The binder covers a mostly helical face of a DUF3194 domain-containing protein from an unclassified Candidatus Bathyarchaeota archaeon. Acidic and basic side chains crowd this surface, with a few isoleucines and tyrosines among them.

Target sequence: MRKMRLTYEQLERLCEIAEEAARRYITSRIPKRRISDISISVDSMDSETLNLRVDVEVRLSPVLRYVDVEELVKGAVNAAFKTAEDYLREISCHSRQSNP

The binder is an antibody Fv, starting as: VH: EVQLQESGPSLVKPSQTLSLTCSVTGDSITSNDWSWIRKFPGNKLEYMGYIDSSGGTYYHPSLKSRISITRDTSKNQHYLQLSSVTTEDTATYYCANLYRDYWGEGTLVTVSA VL: DIVLTQSPATLSVTPGDSVSLSCRASQSVSFLLHWYQQKSHESPRLLIKYIDLLRSGIPSRFSGSGSGTDFTLSINSVETEDFGMYFCQQSKSMPYTFGGGTKLEIK

Backbone model:
Amino acid sequence: MRKMRLTYEQLERLCEIAEEAARRYITSRIPKRRISDISISVDSMDSETLNLRVDVEVRLSPVLRYVDVEELVKGAVNAAFKTAEDYLREISCHSRQSNP
Amino acid sequence: EVQLQESGPSLVKPSQTLSLTCSVTGDSITSNDWSWIRKFPGNKLEYMGYIDSSGGTYYHPSLKSRISITRDTSKNQHYLQLSSVTTEDTATYYCANLYRDYWGEGTLVTVSA
Amino acid sequence: DIVLTQSPATLSVTPGDSVSLSCRASQSVSFLLHWYQQKSHESPRLLIKYIDLLRSGIPSRFSGSGSGTDFTLSINSVETEDFGMYFCQQSKSMPYTFGGGTKLEIK
């Protein structure tokens, strides 16, 4: 984990885009009408060393018995982490728009 | 360095299928999400859809009955097919990765009798 | 679809002028609003991501501001290389949408 101190706003933004990435992963593979429920939460576990927790729960229509829900959830979690990593790279490589 | 290049016919007749290839170098297409965007005459940009690293797709609702985005991982290419084209489909077509700001050069496709 | 409305459609200026370009969203896009530049015969180029995060290599005369539905791209002291099209783009909701663009041209 890269040592990084985020502002409260940056952390909120990180969590929002990570959650959206996980949701897009699921909805691109499963028609919305076949999804009973999606629950995604992204939290920081430590402000000194950025440590994210991503929890994904999905309930699917019984018609989709052949879907490997565990693999679907793993993919969604990976999408969230990839997006979070990209965001962190963006903010560490780019100066904020401000004069000193 | 990642580079994207669109290729395919520049002229397509109405009712035919528009087929374009995006060739990617410098990265594996299974490492990112890849989008198709088109720019109409008059500078209107339309997001058409994407294919993600695992092969899942999203399509713009207005195109969903006519569009297909596929890939060939062994060639590191992804493809756009748009069926039943009309003159309203005349545009410059780009393949892109919006997260990383990778864009192809774009290819103008004219739909004309 | 979230509609992004850009104004003005055309902005004619002399190098050295400072300008502001507006982008309004039909509903909140949170902070997921980005700005692109496209010069003639070129592909779009990302200038600013997430309202105000300036891309590496983009001159500091570019800046972004706003929130929710009302966003501004500012160019302090326009240079000759800045002439071209500017588009806002939202990534809050699928489908992603672009604004109609503002053309920045020499007076």

Binder residues carry H: for the heavy chain or L: for the light chain, numbered sequentially along each; residues without a prefix are the target's. The structures are computed, not measured, and so is every verdict on whether an edit strengthens, weakens or maintains binding. Each round builds on the best design so far and is compared with it.

What does L:L54→R do in CDR-L2?

Result: Predicted binding is about the same, and the edit is not kept. Leucine only grazes H94, while arginine makes a backbone hydrogen bond to it. Such a bond needs no particular side chain, so the new charge probably adds little.

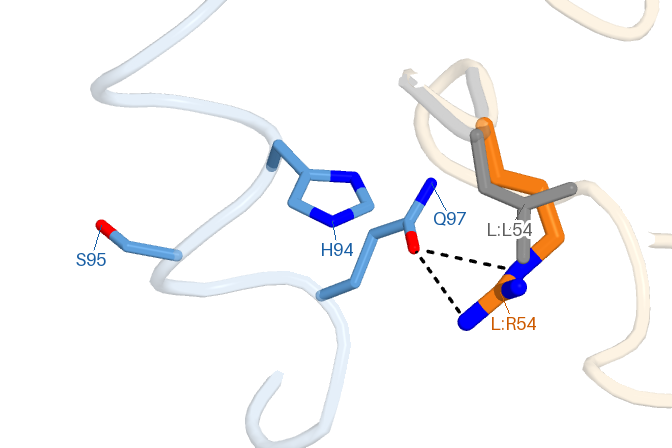
L:L54→R near H94, S95 and Q97, with the old side chain gray, the new one orange and target residues blue. These views use one predicted model apiece and draw its polar contacts as dashes; the text follows the consensus of the predictions, so the two can differ.

How does the neighboring edit L:L53→N fare?

Result: Predicted binding is far weaker, so leucine stays. It lies against E90, I91 and H94, whereas the asparagine variant cannot be placed reliably on the target. A polar amide is probably a poor cover for the greasy side chain of I91.

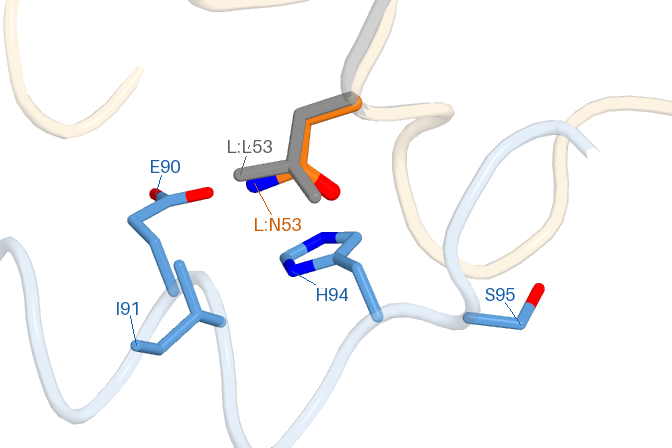
L:L53→N, laid onto the earlier pose, beside E90, I91 and H94.

What happens with H:Y99→M in CDR-H3?

Result: The modelled binding is stronger, and methionine is carried forward. Tyrosine's hydrogen bond to R24 disappears, and methionine finds no lasting contact in this model. The contacts do not explain the gain.

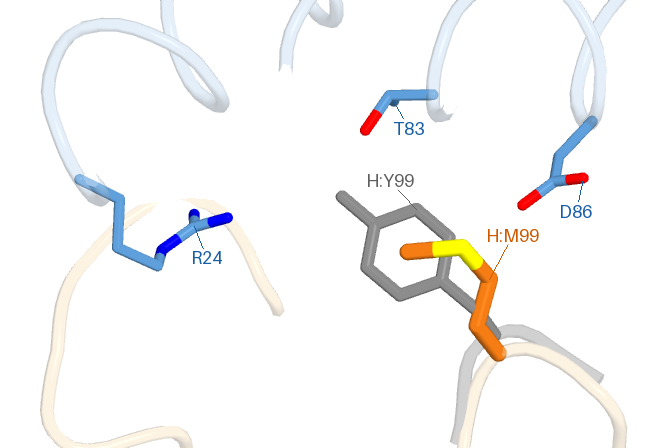
H:Y99→M near R24, T83 and D86.

What comes of L:F31→L in CDR-L1?

Result: Predicted binding becomes far stronger, and this is now the best design so far. Leucine touches R13, E16 and I17 just as phenylalanine does, but the pose shifts. H:D33 gains a salt bridge with K82, H:Y50 trades packing on R24 for a hydrogen bond to R29, and H:Y58 settles against S28. The H:S31 backbone bond to K82 and the H:R100 salt bridge with D86 are lost. The benefit may come from this reseating of the whole binder.

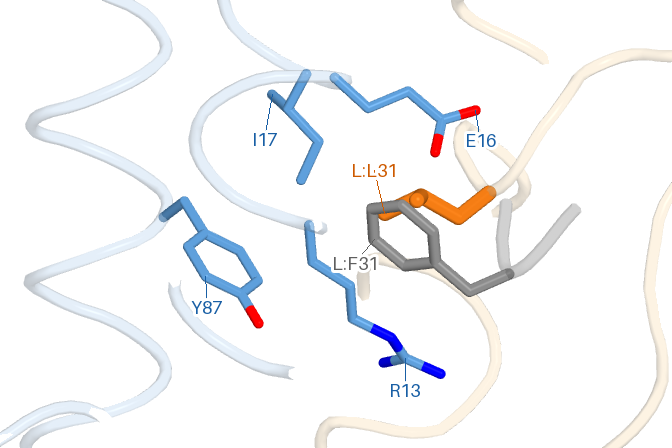
L:F31→L beside R13, E16, I17 and Y87.

What is the effect of L:L53→I?

Result: Predicted binding holds level, and leucine remains. Isoleucine keeps the contacts with Y87, E90 and I91 and gives up only H94. Together with the asparagine result, this suggests that hydrophobic character matters here more than exact shape.

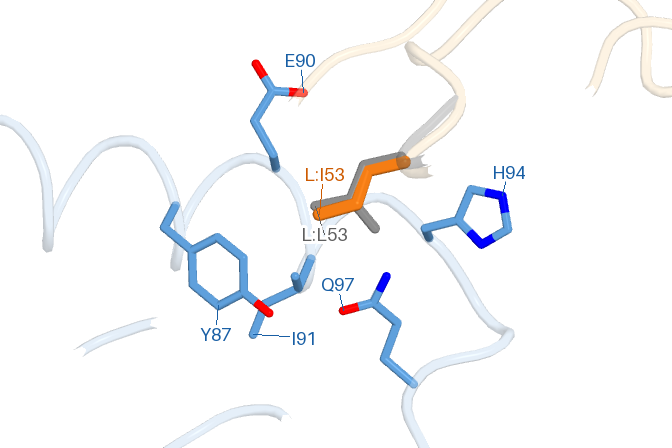
L:L53→I among Y87, E90, I91 and H94.

And the same swap in CDR-L1, L:L31→I?

Result: There is little change in predicted binding, so the edit is set aside. Isoleucine still rests on R13 and I17 but no longer on E16, while L:Y50 gains a backbone hydrogen bond to R13. Either aliphatic shape seems to serve.

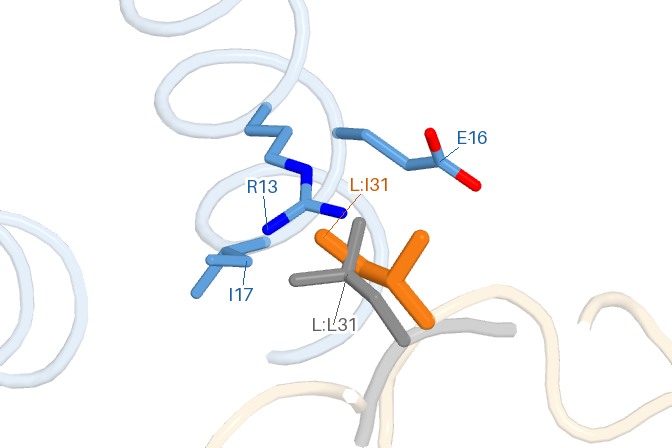
L:L31→I beside R13, E16 and I17.

What does L:D52→H do in CDR-L2?

Result: It makes predicted binding far weaker and is dropped. Aspartate forms a salt bridge with R13; with histidine, no dependable pose emerges. Histidine cannot offer arginine a negative partner, which likely accounts for the loss.

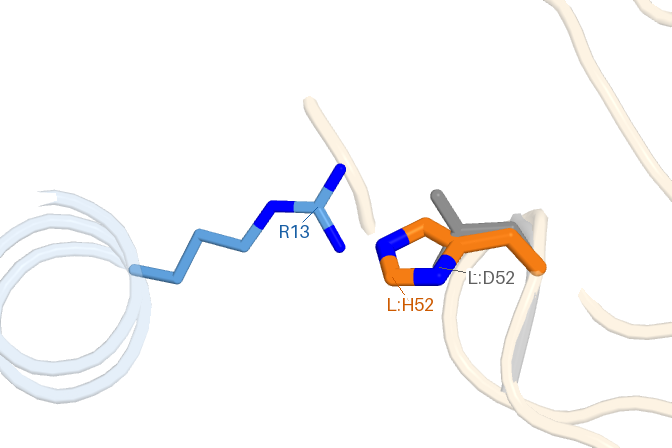
L:D52→H, laid onto the earlier pose, near R13.

How about L:L32→F in CDR-L1?

Result: Binding is predicted to be far weaker, and leucine is retained. The ring adds E16 to the existing contacts with I17 and E20. Elsewhere, new polar bonds form with S28, D86 and E90, but L:K49 loses its salt bridge with D86, H:M99 leaves D86, and L:M94 leaves S28. The extra bulk may unsettle the surrounding fit, so touching more residues need not help.

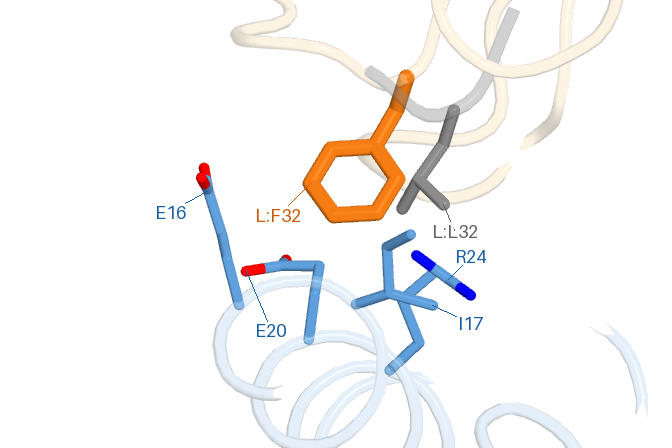
L:L32→F beside E16, I17, E20 and R24.

What follows from L:L54→Y?

Result: Far weaker binding is predicted, and the edit is discarded. Leucine has no stable contact in this pose; tyrosine reaches R96, while L:L31 slips off E16. The ring may tug the light chain out of position, though these small changes hardly explain so large a drop.

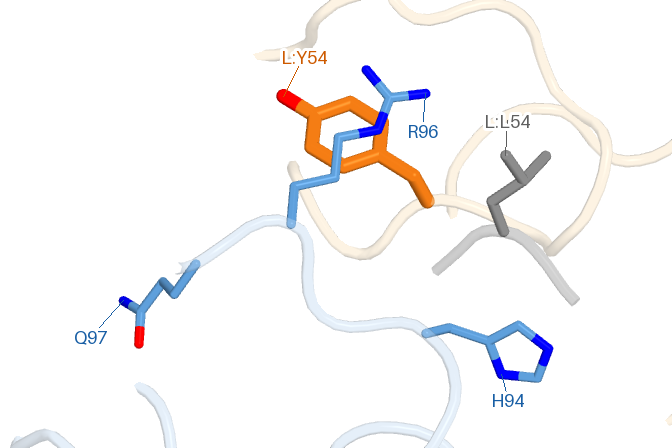
L:L54→Y near H94, R96 and Q97.

Does H:M99→I make a difference?

Result: Predicted binding is weaker, so methionine stays. By now methionine lies against D86, and isoleucine does too. The contacts do not separate them, but a flexible, unbranched chain may fit better than one branched next to the backbone.

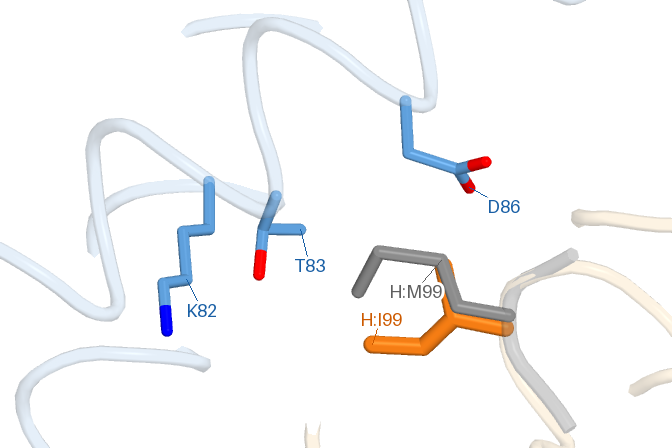
H:M99→I near K82, T83 and D86.

What does H:D52→W bring to CDR-H2?

Result: It brings far weaker predicted binding and is not adopted. Aspartate only brushes R29 here, whereas tryptophan leans on it. H:Y50 gains a hydrogen bond to S28, but the H:D33 salt bridge with K82 and the L:M94 contact with R24 vanish. Removing an acid near an arginine and inserting a large ring could both contribute.

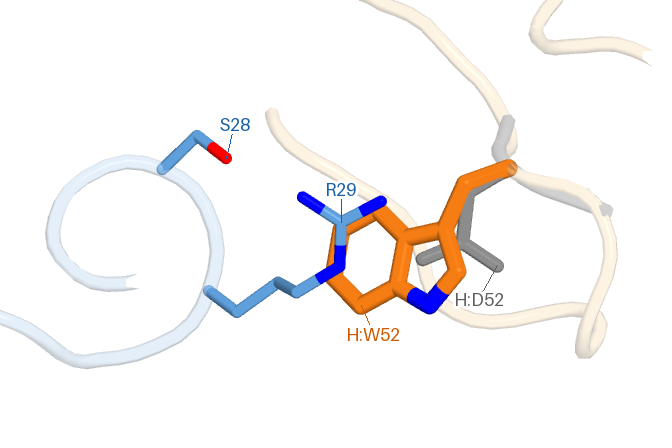
H:D52→W near S28 and R29, with the old binder laid onto the new pose.

How does the combination H:N32→D/H:Y58→V/L:L53→I perform?

Result: Predicted binding is stronger, and all three edits enter the best design so far. In CDR-H1, H:D32 forms a salt bridge with K82 where asparagine has no regular partner. In CDR-H2, H:V58 contacts R29 in place of tyrosine's S28. L:I53 again keeps Y87, E90 and I91 but releases H94. Meanwhile L:S56 meets C93, and L:M94 leaves R24. The light-chain edit is neutral on its own, which points toward the heavy-chain pair, but neither of those is tested alone.

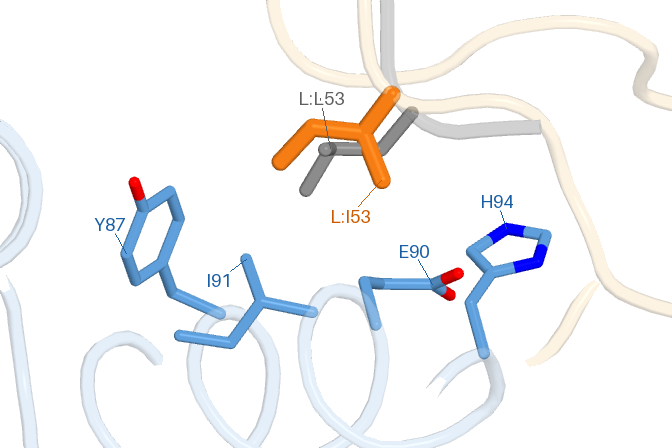
L:L53→I beside Y87, E90, I91 and H94.

What happens with L:L31→Y?

Result: Predicted binding is essentially unchanged, and leucine is kept. Tyrosine covers the same R13, E16 and I17. L:Y50 gains contact with D86, and L:K92 and L:M94 with R24, while L:S56 loses C93. A ring is tolerated in this design, so the earlier gain from replacing phenylalanine is probably not a simple matter of size.

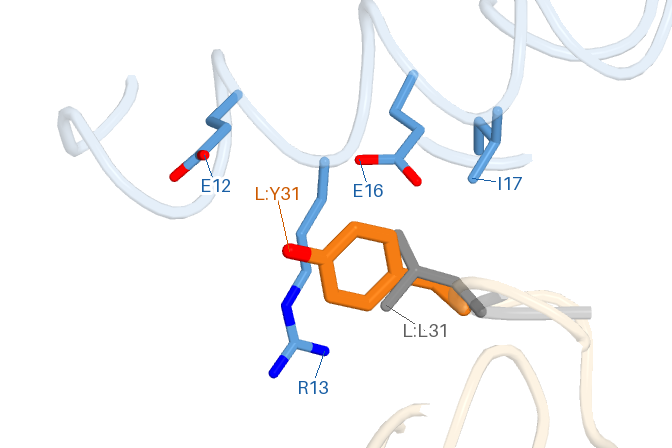
L:L31→Y beside R13, E16 and I17.

What is the outcome of H:D32→L/L:D52→S/L:Y96→N?

Result: The variant's predicted binding is far weaker, with no trustworthy pose, and none of the edits is kept. They remove the acids paired with K82 and R13, along with the CDR-L3 tyrosine that both lies against R24 and hydrogen-bonds to it. Losing L:D52 echoes the histidine round, but the blame cannot be divided.

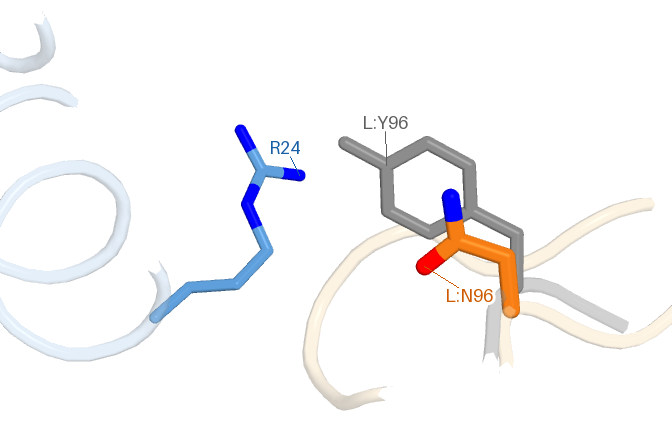
L:Y96→N near R24.

What about H:D32→N/L:S30→D/L:K92→Y?

Result: Predicted binding turns far weaker, the pose is uncertain, and the set is dropped. Beforehand, H:D32 pairs with K82, L:S30 hydrogen-bonds to E16, and L:K92 forms a salt bridge with E20. The edits remove charges from both pairs and put an acid where it could repel E16. Any of these might contribute.

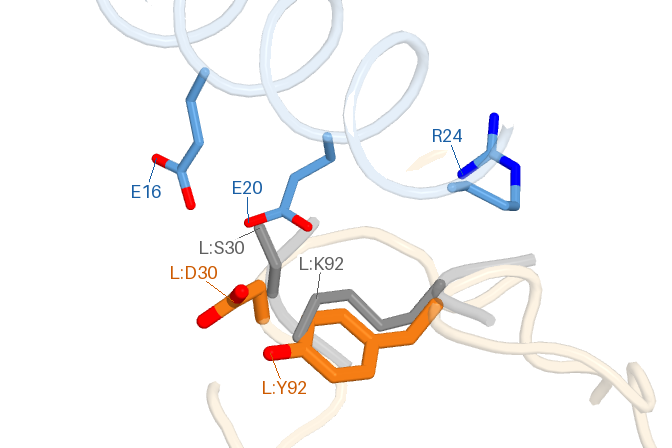
L:K92→Y/L:S30→D, laid onto the earlier pose, near E16, E20 and R24.

How does L:L54→E compare?

Result: The prediction shows similar binding, so leucine stays. Its backbone hydrogen bond to H94, present in this design, fades to a glancing touch with glutamate. Since arginine is also neutral here, neither charge nor that bond appears to matter much.

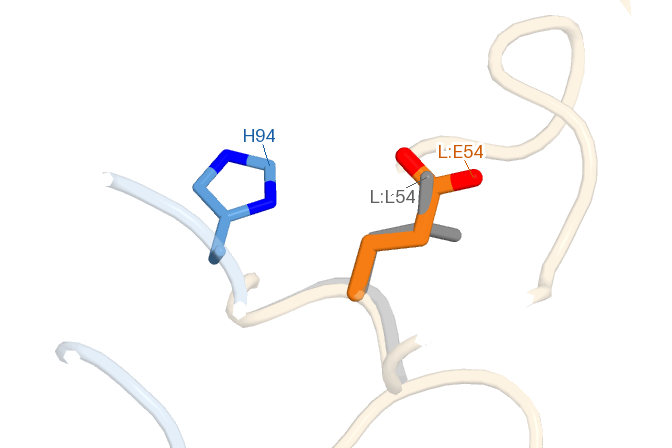
L:L54→E near H94.

What does H:D33→Y do in CDR-H1?

Result: Predicted binding is far weaker, and aspartate is retained. The edit removes a salt bridge with K82, and the model no longer settles on a convincing pose. Neighboring H:D32 apparently cannot compensate, although tyrosine's bulk may matter as well as the lost charge.

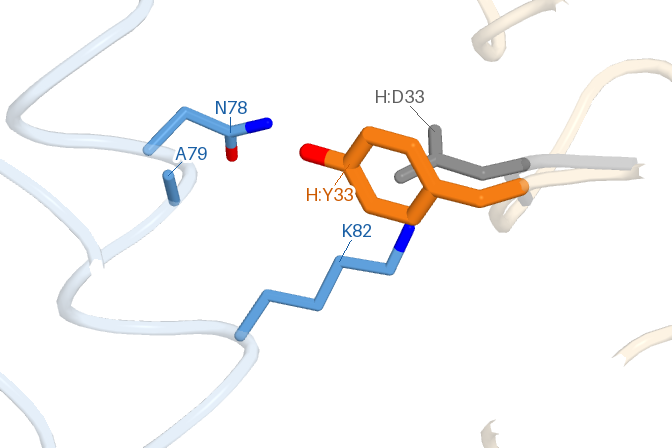
H:D33→Y, laid onto the earlier pose, near N78, A79 and K82.

What comes of H:V58→Q/L:Y50→Q/L:R55→Q?

Result: The computed binding is far weaker, no reliable pose is found, and the edits are discarded. In the unedited design, H:V58 rests on R29, L:Y50 lies on I17 and Y87 while hydrogen-bonding to D86, and L:R55 forms a salt bridge with E90. Glutamine supplies neither a hydrophobic face nor a charge, a plausible cause, though no single edit is isolated.

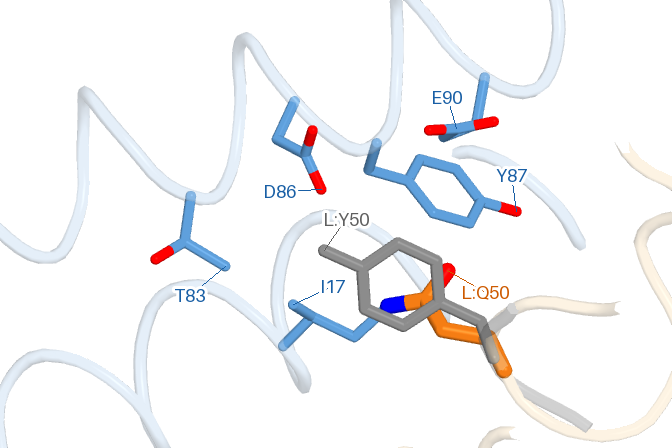
L:Y50→Q, laid onto the earlier pose, near I17, D86, Y87 and E90.

The best design overall carries H:N32→D/H:Y58→V/H:Y99→M/L:F31→L/L:L53→I. Its predicted binding is far stronger than that of the starting design, and its interface is modelled with confidence.

Final sequence: VH: EVQLQESGPSLVKPSQTLSLTCSVTGDSITSDDWSWIRKFPGNKLEYMGYIDSSGGTVYHPSLKSRISITRDTSKNQHYLQLSSVTTEDTATYYCANLMRDYWGEGTLVTVSA VL: DIVLTQSPATLSVTPGDSVSLSCRASQSVSLLLHWYQQKSHESPRLLIKYIDILRSGIPSRFSGSGSGTDFTLSINSVETEDFGMYFCQQSKSMPYTFGGGTKLEIK

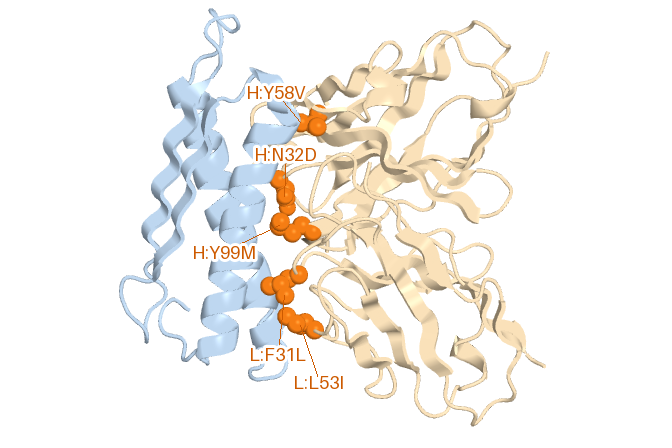
The whole final complex, with the target pale blue, the binder pale orange and side chains that differ from the start as orange spheres.

So what does this target want from a binder? The predictions favor matched charges around a hydrophobic patch. Acids at L:D52 and H:D33 meet R13 and K82, with H:D32 also pairing with K82 and H:D52 with R29. Basic L:K49, L:R55 and L:K92 meet D86, E90 and E20, though none is tested singly.

For the patch around I17, Y87 and I91, the predictions favor leucine at L:32, leucine or isoleucine at L:53, and leucine, isoleucine or tyrosine at L:31. L:Y50 on that patch and L:Y96 on R24 combine packing with hydrogen bonds, but their replacements are tested only in combinations. At H:99, beside K82 and D86, methionine does better than tyrosine or isoleucine, and L:54 accepts either charge.

The predictions argue against replacing the acids at L:52, H:33 or H:52 with the ring side chains tried, making L:53 polar, or putting an aromatic ring at L:32 or L:54, even when it adds a contact.